The target is a DUF5329 domain-containing protein from Chitinivorax, possibly just one domain of it: MMNKPIMWVALAAAGLIGSAQAALDPDSAHEVEDLLKRMGQSGCTFVHNGDAHTAKEAVAHLRLKLEKAGHRLRTTEDFIDQLASKSNLTGRPYLLRCVGLPEMQSARWLRAELKWMRHRSAAE

The starting binder is a nanobody (VHH): QVQLQESGGGLVQAGGSLRLSCAASGSISSIDAMTWYRQAPGKQREWVATMLKSGGKFYASSVEGRFTLSRDNAKNTVYLQMNSLKPEDTAVYYCNLRQGGASYWGQGTQVTVSS

The site on the target combines loop residues Val99, Gly100, Leu101, Pro102 and Met104 with helix residues Arg38, Arg108, Trp109, Ala112, Glu113 and Trp116. Numbering runs sequentially along each chain, with no antibody scheme. All structures and all effects of sequence changes are inferred by computation rather than measured. Each round edits the parent, the best binder so far, and is judged against it.

The binder's Gly55, in CDR2, only grazes the target's Trp116. What is your best estimate: does Gly55Ser strengthen, weaken or preserve predicted binding?

It preserves it, by this estimate, and the parent stays. Serine rests against Trp116, but the binder's Ser54 loses its backbone hydrogen bond to that residue. The two changes may cancel.

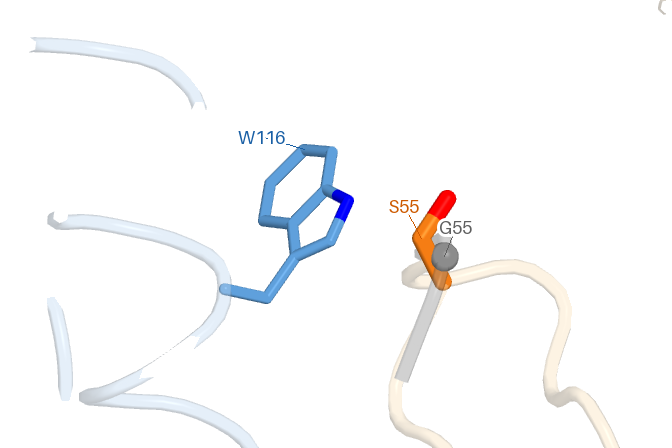
Gly55Ser beside Trp116, with the old side chain gray, the new one orange and target residues blue. Throughout, dashed lines are the polar contacts of just the one model drawn; the text follows the consensus of the predictions, so the two can differ.

Phe58, also in CDR2, lies against the target's Leu101, Met104, Trp109 and Ala112. Is predicted binding better after Phe58Leu, or not?

Better, yes, and Leu58 joins the parent. Leucine keeps these contacts and also reaches the target's Arg108. A flexible hydrophobic side chain probably fits between loop and helix more comfortably than a flat ring.

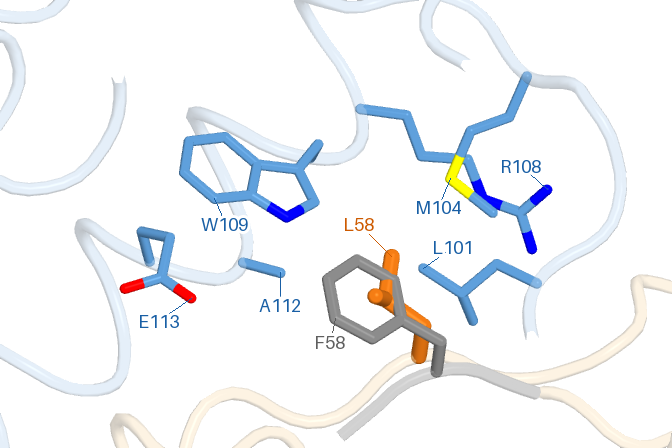
Phe58Leu with the target's Leu101, Met104, Arg108, Trp109, Ala112 and Glu113.

The binder's Ala102, in CDR3, has no lasting contact with the target. What is your verdict on Ala102Gly: tighter, looser or the same predicted binding?

Tighter in the prediction, so Gly102 is carried forward. Glycine makes no lasting contact either, leaving the gain unexplained by the interface. Extra backbone freedom in CDR3 is one possibility.

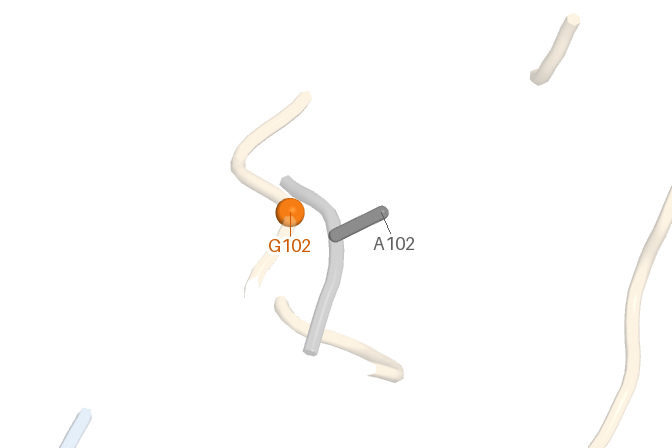
Ala102Gly, with no target residue near enough to draw.

Say we engineer Arg98Val into the binder's CDR3, where the arginine leans on the target's Val99. Gain, loss or no real change in predicted binding?

A predicted loss, and Arg98 stays. Valine still meets Val99, so the contacts offer no clear reason. Arginine's long chain may cover that surface better while leaving its charge in water.

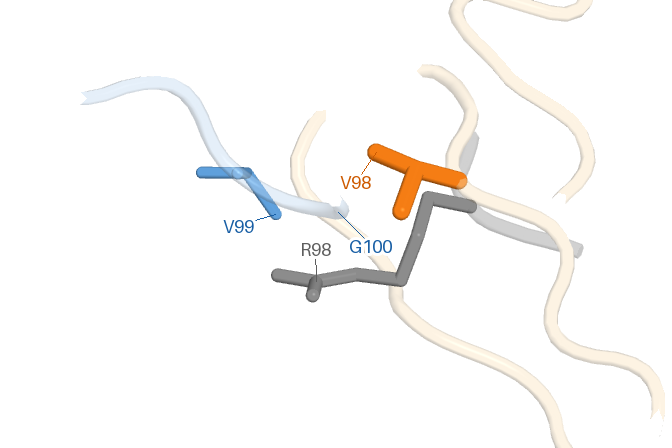
Arg98Val next to the target's Val99 and Gly100.

The binder's Leu58 touches the target's Leu101, Met104, Arg108, Trp109 and Ala112. With Gly102 now present, is Leu58Phe expected to strengthen the binder's hold?

No, predicted binding gets weaker, and leucine remains. The ring misses Arg108, and the binder's framework residue Trp47 loses touch with the target's Leu101. The preference for leucine thus holds with either residue at binder position 102.

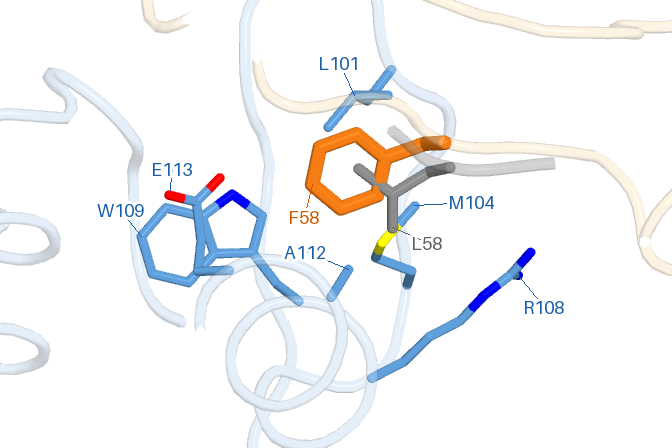
Leu58Phe among the target's Leu101, Met104, Arg108, Trp109, Ala112 and Glu113.

Leu52, in CDR2, sits against the target's Leu101 and Trp109. Would you estimate that Leu52Glu strengthens, weakens or preserves predicted binding?

It weakens it greatly, by this estimate, and is discarded. The variant has no reliable placement on the target, so its contacts cannot be read. A carboxylate would probably be costly against these nonpolar side chains, especially with the target's Glu113 nearby.

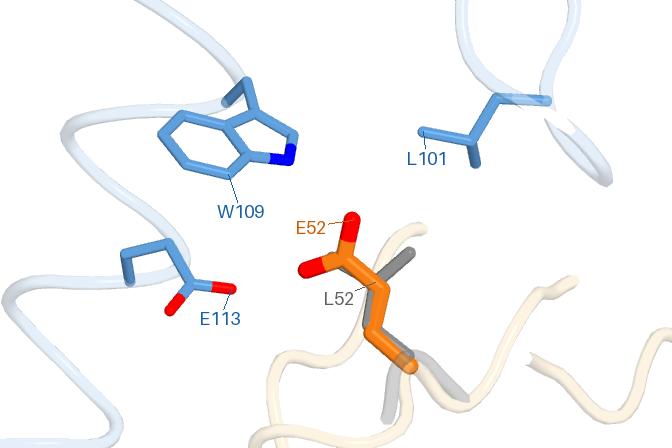
Leu52Glu laid onto the parent's pose, near the target's Leu101, Trp109 and Glu113.

Ser54, in CDR2, hydrogen-bonds to the target's Glu113 and makes a backbone hydrogen bond with Trp116. Is modelled binding better after Ser54Ala?

No, it is predicted to be worse, so serine is kept. Alanine holds no steady contact with the target. Removing the hydroxyl probably costs the Glu113 bond and lets the loop drift from Trp116, with nothing to compensate.

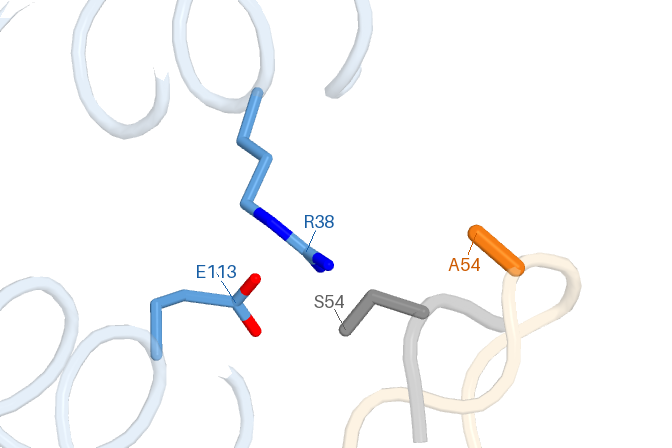
Ser54Ala with the target's Arg38 and Glu113.

Gly56, in CDR2, just brushes the target's Glu113 and Trp116. Does Gly56Val give tighter, looser or the same predicted binding?

Tighter, as modelled, and Val56 enters the parent. Valine settles against the target's Ala112, Glu113 and Trp116, while the binder's Ser54 gives up its hydrogen bonds to Glu113 and Trp116. Covering this stretch of helix with a nonpolar side chain appears to be worth more than those bonds.

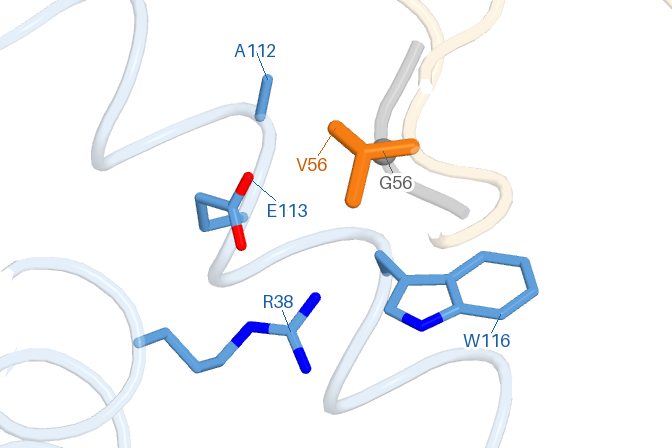
Gly56Val with the target's Arg38, Ala112, Glu113 and Trp116.

In this parent, Leu58 contacts the target's Leu101, Met104, Trp109 and Ala112. Suppose we introduce Leu58Val: gain, loss or no real change in computed binding?

A computed loss, leaving the parent as it is. Valine keeps the target's loop residues Leu101 and Met104 but lets go of Trp109 and Ala112. It seems too short to span the gap to the helix.

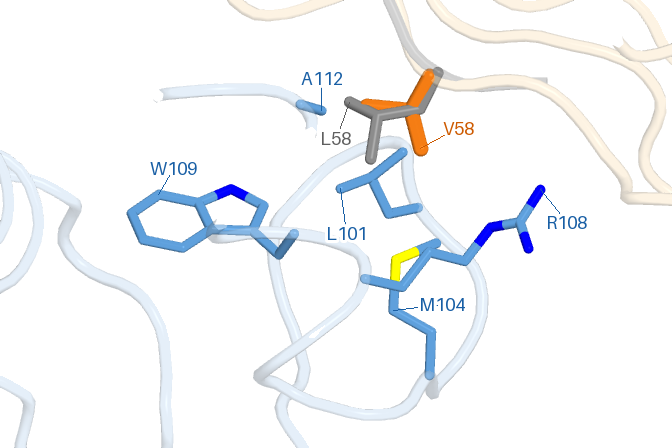
Leu58Val with the target's Leu101, Met104, Arg108, Trp109 and Ala112.

Ala33, in CDR1, makes only glancing contact with the target's Val99 and Gly100. Does Ala33Thr strengthen the binder's predicted hold?

No, predicted binding gets much weaker, and alanine stays. Threonine skims the same residues, so the contacts do not account for the drop. Its branched side chain may crowd the approach to the target's loop.

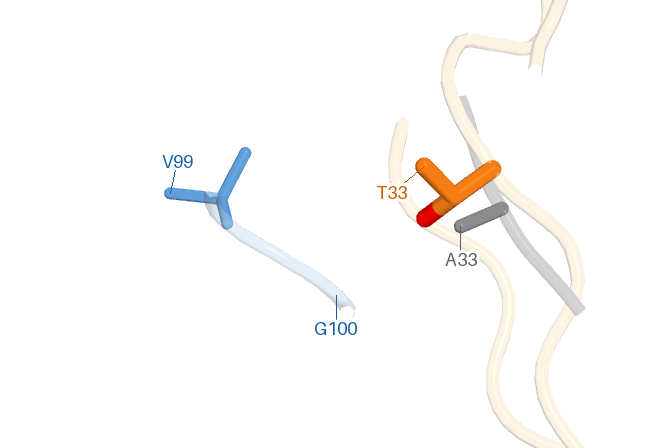
Ala33Thr beside the target's Val99 and Gly100.

The binder's Ser54 now only lightly touches the target's Arg38 and Trp116. By your estimate, does Ser54Asp strengthen, weaken or preserve modelled binding?

It weakens it sharply, by this estimate, and is dropped. The binder shifts, bringing Asp54 against the target's Ala112 and Lys115. The binder's Lys53 meets the target's Trp116 but also nears the like-charged Arg38, and the binder's Asn96 reaches the target's Gly100. Meanwhile, the binder's Trp47 leaves the target's Leu101 and Met104, and Thr50 loses its hydrogen bond to the Gly100 backbone. The new contacts apparently cannot replace that grip on the loop.

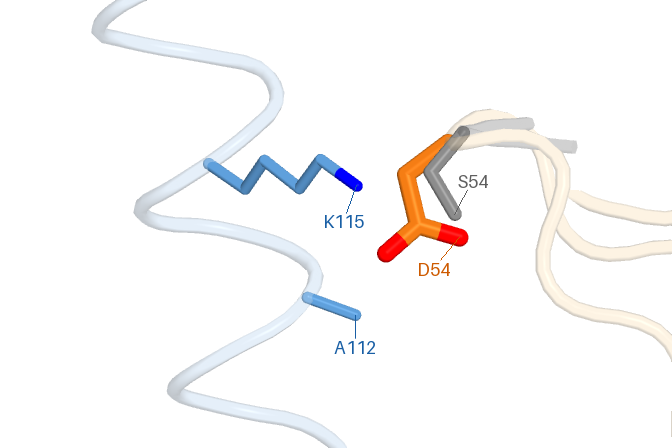
Ser54Asp near the target's Ala112 and Lys115, with the parent laid onto the new pose.

Leu58 links the target's Leu101 and Met104 with Trp109 and Ala112. Is predicted binding better after Leu58Thr, or not?

Not better: the prediction is far worse, and Leu58 stays. Threonine retains only Leu101, and the binder's Trp47 loses its own contact with that residue. Threonine is as short as valine and adds a hydroxyl to a hydrophobic patch, which may explain the larger penalty.

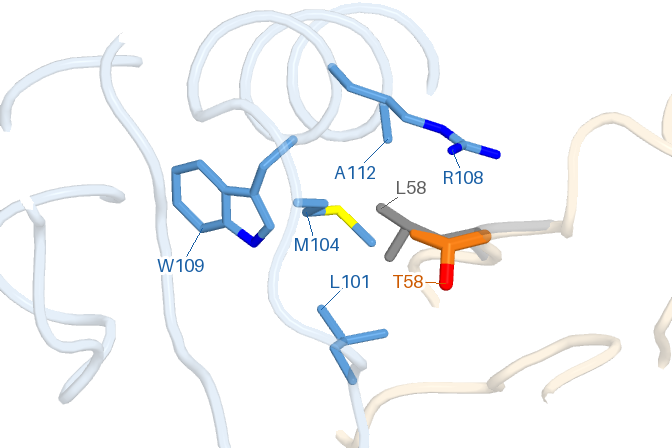
Leu58Thr with the target's Leu101, Met104, Arg108, Trp109 and Ala112.

With Val56 in the binder, Leu52 rests on the target's Leu101 alone. What is the verdict on Leu52Glu in this parent: tighter, looser or the same predicted binding?

Far looser in the prediction, and it is set aside again. No dependable arrangement of the complex emerges. Val56 evidently does not offset the likely cost of putting a charge beside Leu101.

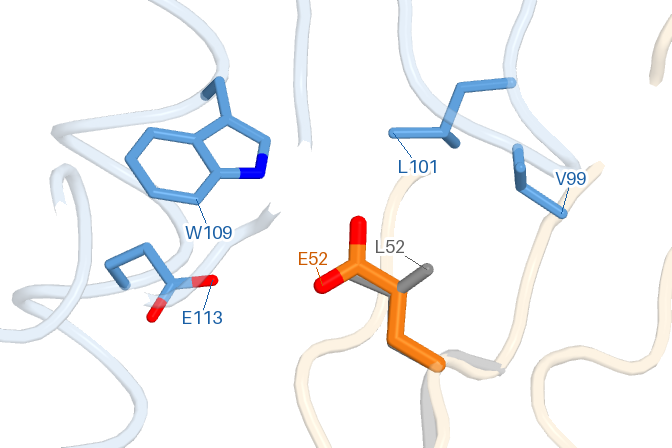
Leu52Glu overlaid on the parent's pose, with the target's Val99, Leu101, Trp109 and Glu113.

Say we build Ala33Val into the binder, where alanine skims the target's Val99 and Gly100. Gain, loss or no real change in expected binding?

An expected loss, though milder than with threonine, and Ala33 remains. The faint contacts are unchanged and give no explanation. Since both replacements branch close to the backbone, space may be tight here, with threonine's polarity adding a further cost.

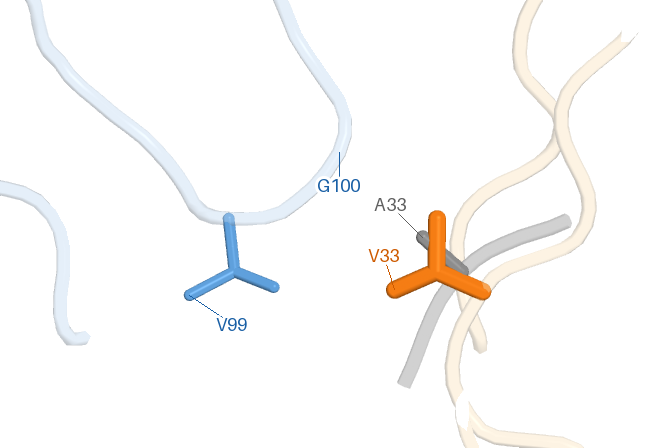
Ala33Val next to the target's Val99 and Gly100.

Leu58 nestles among the target's Leu101, Met104, Trp109 and Ala112. Is Leu58Trp predicted to strengthen how the binder holds on?

No, predicted binding gets far weaker, so the parent is unchanged. Tryptophan keeps these partners and adds the target's Arg108, but the binder's Trp47 loses Met104 and its Val56 loses Ala112. The bulky ring probably gains its own contacts by pushing its neighbors off theirs.

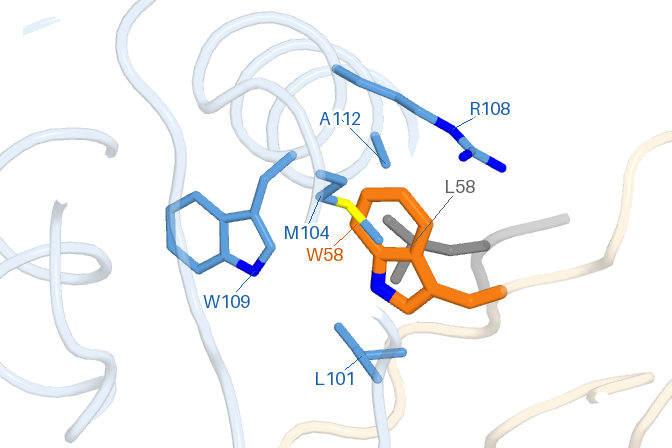
Leu58Trp among the target's Leu101, Met104, Arg108, Trp109 and Ala112.

Thr50, in CDR2, hydrogen-bonds to the backbone of the target's Gly100 and lies against Leu101. What is your estimate for Thr50Pro: does it strengthen, weaken or preserve predicted binding?

It weakens it severely, by this estimate, and threonine is retained. The variant cannot be placed on the target with any certainty. Proline has neither a hydroxyl nor a backbone NH to donate a hydrogen bond, and it may also distort the binder's strand.

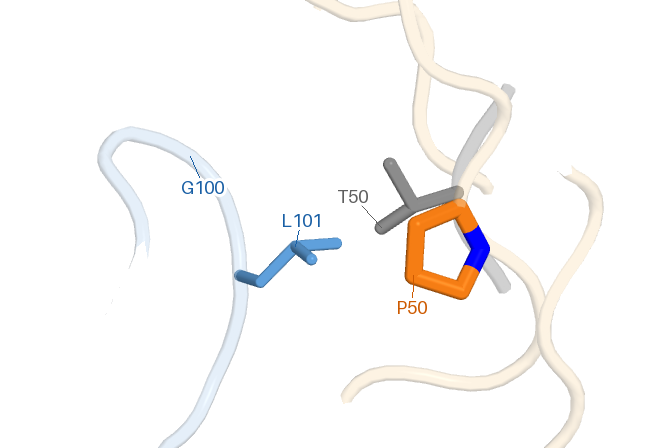
Thr50Pro set onto the parent's pose, beside the target's Gly100 and Leu101.

The binder's Leu52 sits against the target's Leu101. Is computed binding better after Leu52Asn?

No, it is computed to be worse, and leucine stays. Asparagine leaves Leu101 and merely grazes the target's Glu113, although the binder's Ser54 regains its backbone hydrogen bond with Trp116. A neutral amide of about leucine's size seems easier to accommodate than glutamate, but it sacrifices the hydrophobic contact.

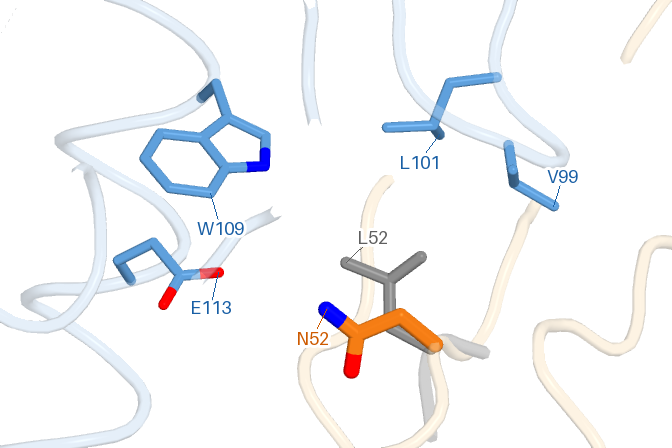
Leu52Asn with the target's Val99, Leu101, Trp109 and Glu113.

What is your verdict on Leu52Phe, at that same contact with the target's Leu101: tighter, looser or the same predicted binding?

Much looser, as predicted, and the edit is not kept. There is no trustworthy bound structure to inspect. Phenylalanine is hydrophobic too, so its size or rigid shape is the likely problem.

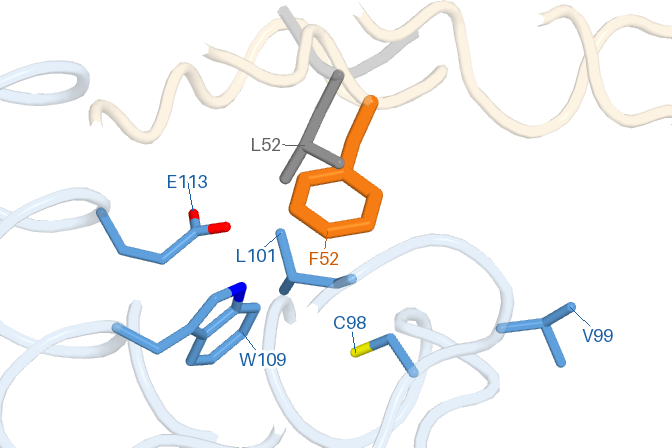
Leu52Phe placed on the parent's pose, with the target's Cys98, Val99, Leu101, Trp109 and Glu113.

The best design overall carries Gly56Val/Phe58Leu/Ala102Gly and is predicted to bind far better than the starting nanobody, with a confidently modelled interface. Its sequence is: QVQLQESGGGLVQAGGSLRLSCAASGSISSIDAMTWYRQAPGKQREWVATMLKSGVKLYASSVEGRFTLSRDNAKNTVYLQMNSLKPEDTAVYYCNLRQGGGSYWGQGTQVTVSS

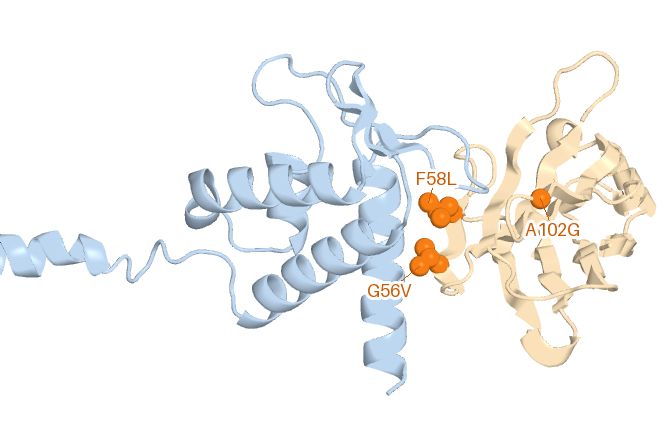
The whole final complex, with the target pale blue, the binder pale orange and side chains that differ from the start as orange spheres.

The predictions favor a binder that grips the target's loop and covers the neighboring helix with well-fitted nonpolar side chains. The binder's Thr35 and Thr50 hydrogen-bond to the backbone of the target's Gly100, while Trp47, Thr50, Leu52 and Leu58 gather around the target's Leu101. Trp47 also covers the target's Pro102 and Met104, and Arg98 lies on its Val99. At the helix, the binder's Leu58 reaches Trp109 and Ala112, Val56 covers Ala112, Glu113 and Trp116, and Tyr59 makes a backbone hydrogen bond with Arg108. Thr35, Trp47 and Tyr59 were never edited, so their roles rest on the modelled structure alone.

Among the residues tried in the binder, the predictions prefer leucine at 52 and 58, valine at 56, threonine at 50, serine at 54, alanine at 33, arginine at 98 and, for unclear reasons, glycine at 102. They disfavor aromatic or polar replacements at 52 and 58, shorter side chains at 58 and 98, acids at 52 and 54, branching at 33 and proline at 50.